The starting design is a nanobody that sits against a bacterial PIN domain-containing protein, engaging it mainly through two loops, CDR2 and CDR3.

Target sequence: MASLIYLDTHVVVWLYALGKDAVPPLVMERLLATEEIRISPMVRLELQYLYEIGRVSQPPLPVLDTLTTALDLQFCPAPFAAVIREAESQTWTRDPFDRLIVAQAALFGAMLISKDSTIQDHYPHAFWE

Starting nanobody sequence: EVQLVESGGGLVQPGRSLTLSCAASGFTVSTSTMGWYRQAPGKQRELVAAISPDMTIYADSVKGRFTISRDNAKNSIYLQMNSLRPEDTALYYCARHGGGYSPGGDTYWGQGTQVTVSS

All structures and shifts in binding described here are computed, not measured. Residues are numbered sequentially along each chain, without an antibody numbering scheme.

CDR2 runs beside the target loop from Arg55 to Gln58, making backbone hydrogen bonds, while the binder's Met55 and Ile57 rest between that loop and a helix. CDR3 crosses target Lys20 and Asp21 and sets its Tyr101 in a hydrophobic patch. From CDR1, Thr33 touches target Leu18. Each design below is made from, and compared with, the working design, meaning the best so far.

## Design 1

What happens if the binder's His97 changes to Asn and Tyr101 to Trp?

Prediction: The pair is expected to hurt. Asn97 still touches target Leu18 but lacks histidine's hydrogen bond to Asp21. Trp101 reaches target Leu71 while giving up tyrosine's hydrogen bond to the Leu15 backbone, and CDR2 loses its backbone pairing with target Arg55. Either change could be responsible.

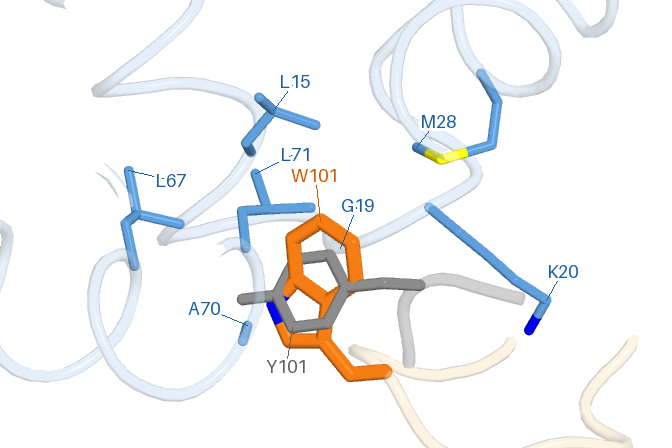
Tyr101 to Trp near target Leu15, Met28 and Leu71, with the old side chain gray, the new one orange and target residues blue. These views use one predicted model apiece and draw its polar contacts as dashes; the description keeps to bonds found in a majority of the models.

## Design 2

How does the binder respond to changing Met55 to Trp?

Prediction: Computed binding goes down sharply. Methionine lies against target Tyr16, Val56 and Gln58, whereas the tryptophan design cannot be placed reliably. A rigid double ring probably fits poorly where a flexible chain nestles.

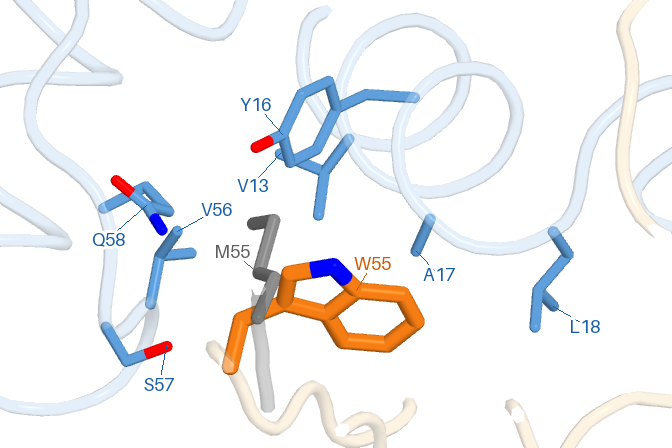
Met55 to Trp beside target Tyr16, Val56 and Gln58.

## Design 3

What follows from changing the binder's Tyr58 to Gln and Tyr101 to Phe?

Prediction: This combination is computed to be favorable, and both changes enter the working design. Binder Gln58 keeps the backbone pairing with target Arg55, though other contacts with that arginine disappear. Phe101 gives up the hydrogen bond to target Leu15 and trades Leu67 for Leu71. A plain ring may suit this oily patch, but the contacts do not clearly explain the gain, and neither change can claim it alone.

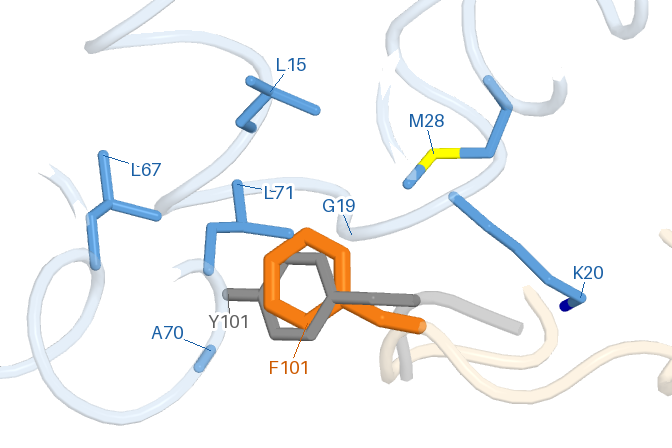
Tyr101 to Phe among target Leu15, Met28, Ala70 and Leu71.

## Design 4

Suppose the binder changes Gln58 to Tyr and Thr107 to Ser: what then?

Prediction: The changes are predicted to be harmful. Ser107 preserves threonine's hydrogen bond to target Asp21, but Tyr58 only grazes target Arg55, where glutamine pairs backbone to backbone. That loss may matter, although serine's effect is not isolated.

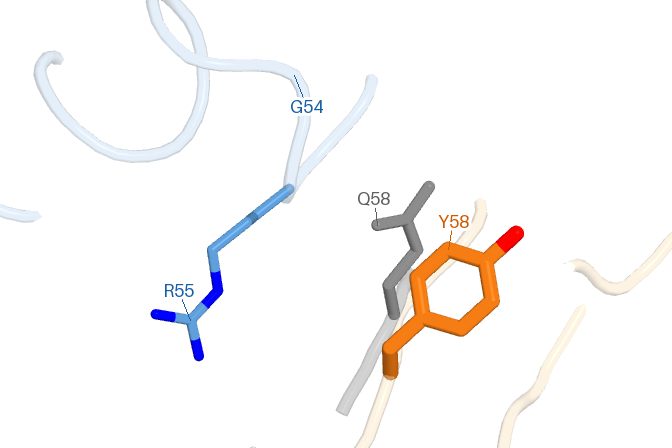
Binder Gln58 to Tyr next to target Gly54 and Arg55.

## Design 5

How do Met55 to Val and Pro103 to Gln affect the binder?

Prediction: They are expected to hurt badly. Val55 keeps target Tyr16 and adds Ala17, but leaves Val56 and Gln58. Pro103 only brushes target Lys20, and glutamine finds no lasting partner. Binder Thr56 loses its backbone bonds with target Ser57, suggesting a shift in CDR2 that new contacts, including a salt bridge from binder Glu46 to target Lys115, do not offset.

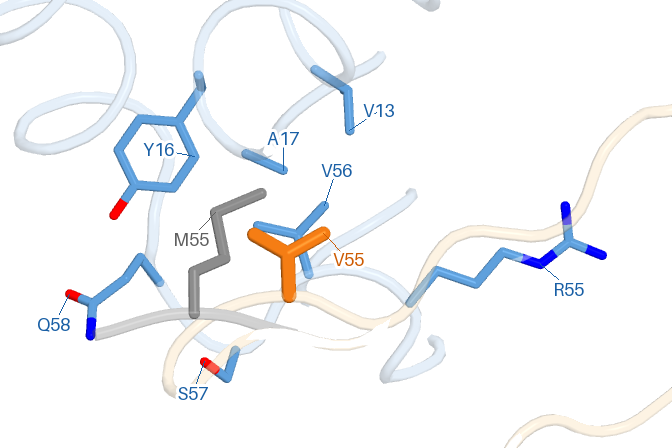
Met55 to Val with target Tyr16, Ala17, Val56 and Gln58.

## Design 6

What does changing Gly100 to Leu do in the binder's CDR3?

Prediction: Computed binding goes down. Glycine's backbone hydrogen bond with target Lys20 gives way to simple contact with Gly19 and Lys20, and binder His97 leaves target Asp21. Glycine may permit a backbone shape that leucine adopts less easily.

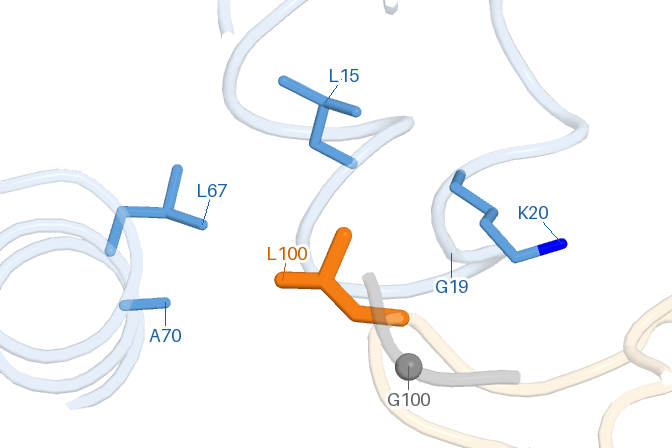
Gly100 to Leu alongside target Gly19 and Lys20.

## Design 7

Which way does the binder go with Met55 to Phe and Ile57 to Glu?

Prediction: The pair is computed to be highly unfavorable. In the working design, Met55 meets target Tyr16, Val56 and Gln58, and Ile57 covers target Val13, Ala17 and Val56. The new design has no dependable placement. A stiff ring, a charge against nonpolar residues, or both could be the cause.

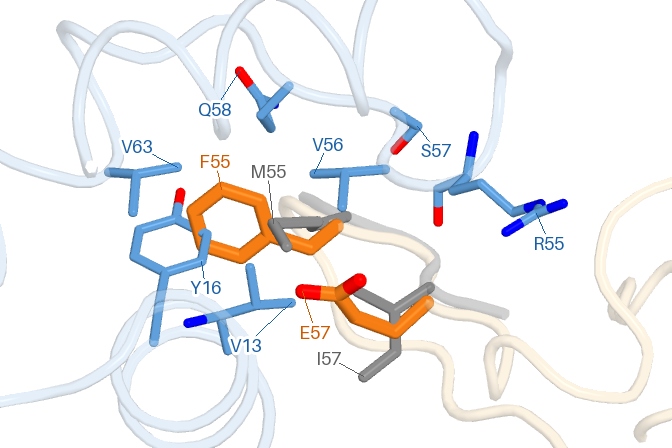
Met55 to Phe and Ile57 to Glu, overlaid on the earlier design's pose, near target Val13, Tyr16 and Val56.

## Design 8

What if the binder's CDR1 changes Thr33 to Leu?

Prediction: This is predicted to be harmful. Both side chains touch target Leu18, which now also meets binder Leu47 and Ala50. However, His97 loses its hydrogen bond to target Asp21, and Phe101 slips away from target Gly19 and Leu71. The extra bulk may alter how the nanobody sits.

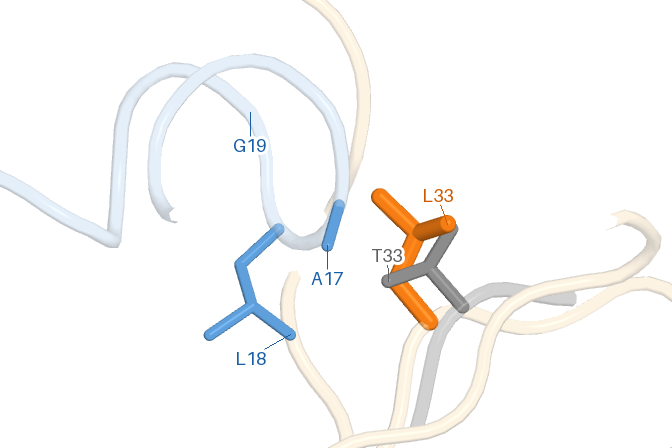
Thr33 to Leu facing target Ala17, Leu18 and Gly19.

## Design 9

How does the binder fare with Met55 to Leu and Phe101 to Tyr?

Prediction: Together they are predicted to be harmless, but bring no gain and are not kept. Leu55 retains target Tyr16 and Gln58, exchanging Val56 for Ala17 and Ser57. Tyr101 stays in the hydrophobic patch and restores the hydrogen bond to the target's Leu15 backbone. Both look like tolerable substitutes, though opposing effects could be cancelling.

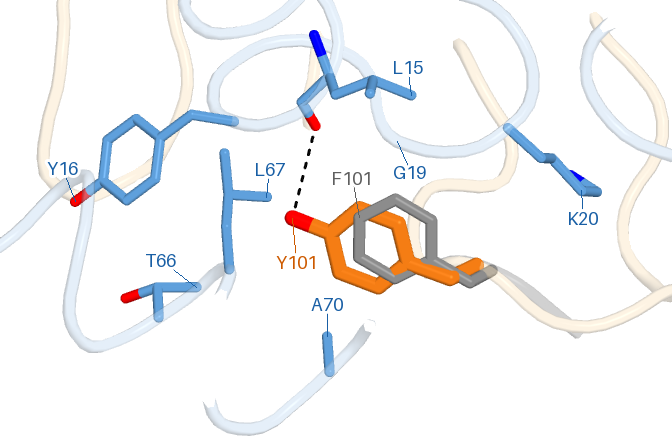
Phe101 to Tyr amid target Leu15, Gly19, Leu67 and Ala70.

## Design 10

What comes of changing the binder's Ile57 to Tyr and Thr107 to Asn?

Prediction: Computed binding goes down steeply. Tyr57 gains a hydrogen bond to target Trp14 but loses isoleucine's contact with Ala17. Asn107 touches target Asp21 without threonine's hydrogen bond, and CDR3 loses further bonds to Asp21 and Lys20. The ring may be too bulky, but the two effects cannot be separated.

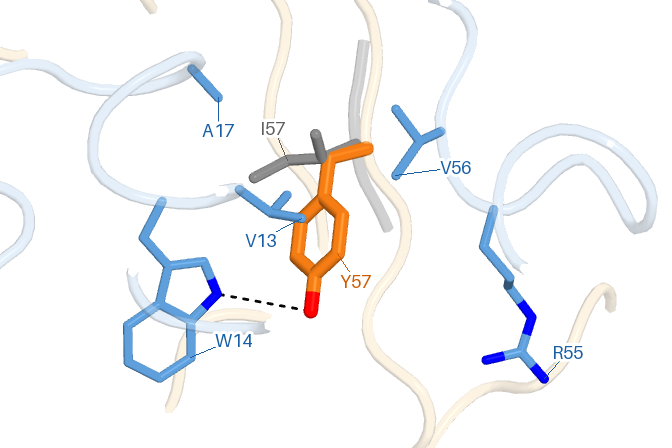
Ile57 to Tyr beside target Val13, Trp14, Ala17 and Val56.

## Design 11

What is the effect of changing the binder's Asp54 to Asn?

Prediction: The change is expected to hurt. The backbone hydrogen bond with target Gln58 survives, but the bond to target Tyr16 goes, as does one between binder Gly98 and target Asp21. A charged carboxylate probably accepts the tyrosine's hydrogen bond better than a neutral amide does.

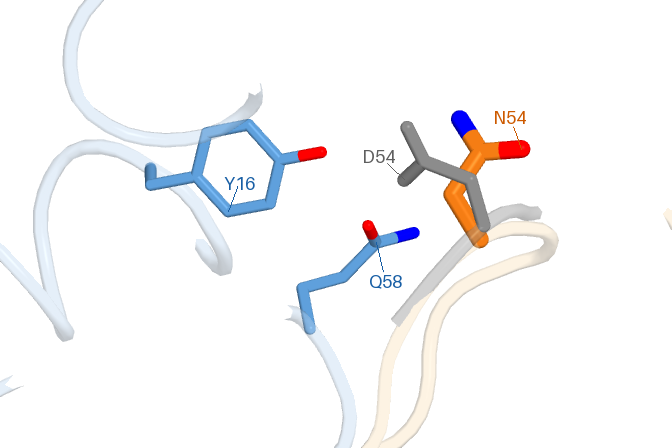
Asp54 to Asn near target Tyr16 and Gln58.

## Design 12

Where does changing Ile57 to Arg leave the binder?

Prediction: It is predicted to be very harmful. Isoleucine rests on target Val13, Ala17 and Val56, while with arginine no trustworthy arrangement emerges. A long, charged side chain is likely a poor match for this nonpolar surface.

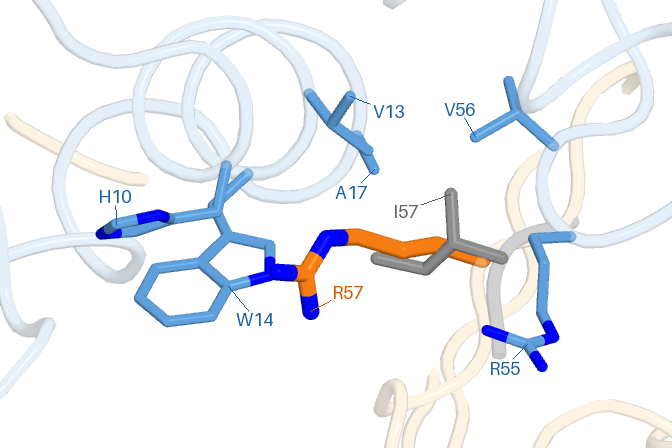
Ile57 to Arg, superimposed on the earlier design's pose, with target Val13, Ala17 and Val56.

## Design 13

What happens when the binder changes Ala50 to Val?

Prediction: Computed binding stays about level, and the working design keeps alanine. Valine leans on target Leu18, which alanine hardly reaches, but binder Thr33 loses that same leucine and CDR2 sheds contacts with target Val56 and Ser57. The gains and losses seem to balance.

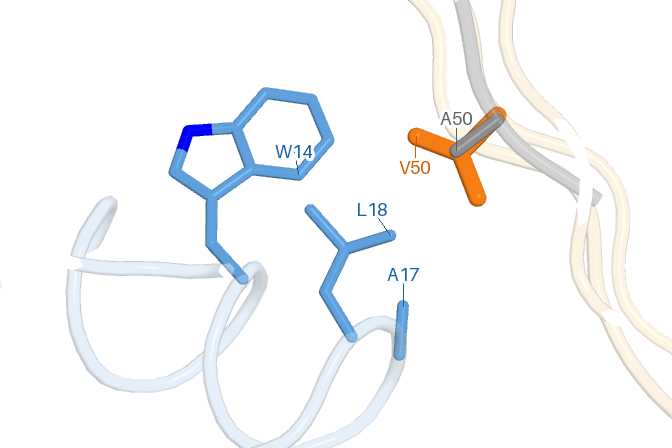
Ala50 to Val next to target Trp14, Ala17 and Leu18.

## Design 14

How do Met55 to Gly and Phe101 to Pro play out in the binder?

Prediction: They are computed to be strongly unfavorable, and the model settles on no reliable complex. Glycine removes the side chain that meets target Tyr16, Val56 and Gln58. Proline removes the aromatic ring beside target Leu15 and Met28 and constrains the backbone. Either loss might be enough.

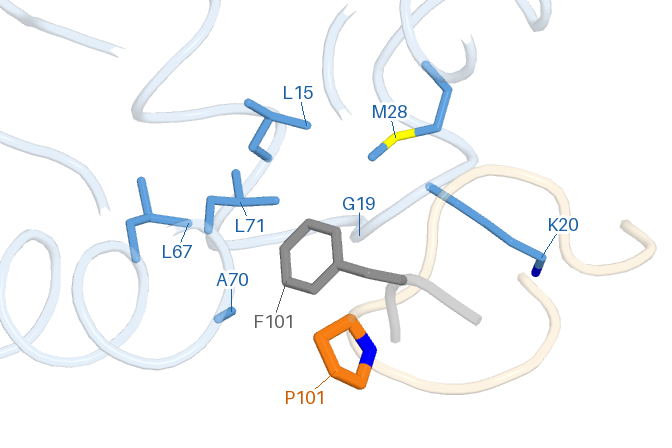
Phe101 to Pro, laid over the earlier design's pose, among target Leu15, Met28, Ala70 and Leu71.

## Design 15

What does the binder make of Thr33 to Ser?

Prediction: The change is expected to help greatly, and it joins the working design. Serine keeps the contact with target Leu18 and adds a hydrogen bond to the Ala17 backbone. Binder Ala50, Ser52 and Asp54 settle against target Leu18, Ala17 and Tyr16, respectively, so removing a methyl group may let the surfaces close up. Binder His97 lets go of target Asp21 here too, suggesting that this loss alone does not explain the earlier setbacks.

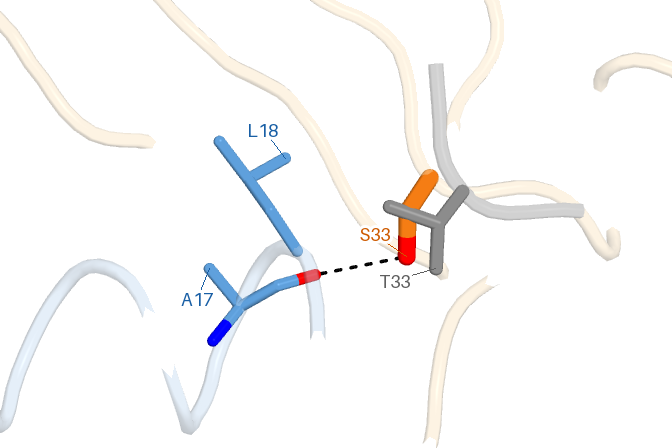
Thr33 to Ser facing target Ala17 and Leu18.

## What this target wants

The best design overall carries Thr33 to Ser, Tyr58 to Gln and Tyr101 to Phe. Its predicted binding is far better than the starting design's, and its interface is modelled with confidence.

Final nanobody sequence: EVQLVESGGGLVQPGRSLTLSCAASGFTVSTSSMGWYRQAPGKQRELVAAISPDMTIQADSVKGRFTISRDNAKNSIYLQMNSLRPEDTALYYCARHGGGFSPGGDTYWGQGTQVTVSS

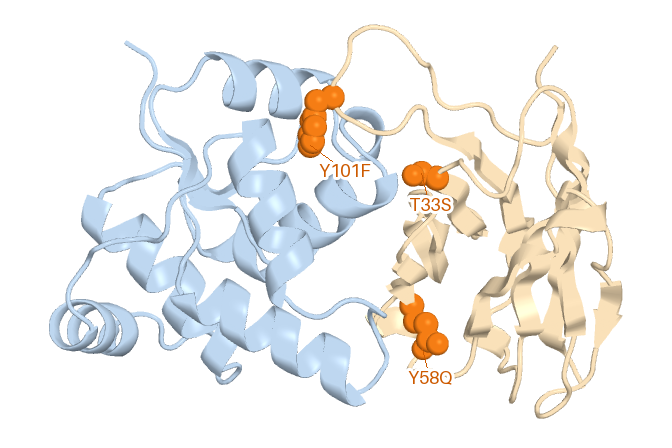
The whole final complex, with the target pale blue, the binder pale orange and side chains that differ from the start as orange spheres.

The predictions favor a small hydrogen bond donor, serine, at binder position 33, against target Ala17 and Leu18. In CDR2 they favor Asp54 for target Tyr16, a flexible hydrophobic chain at 55 (methionine, or perhaps leucine), and nonpolar Ile57 over target Val13 and Ala17. Binder Thr56 and Gln58 pair their backbones with the target loop. In CDR3, the preference is for Gly100 beside target Lys20 and a single aromatic ring at 101, phenylalanine or possibly tyrosine, in the patch around target Leu15, Met28 and Ala70.

Single changes argue against leucine at binder positions 33 and 100, asparagine at 54, tryptophan at 55 and arginine at 57. Paired changes also warn, less directly, against glycine, valine or phenylalanine at 55, glutamate or tyrosine at 57, and tryptophan or proline at 101. Overall, the predictions favor a close fit with intact backbone hydrogen bonds over added bulk.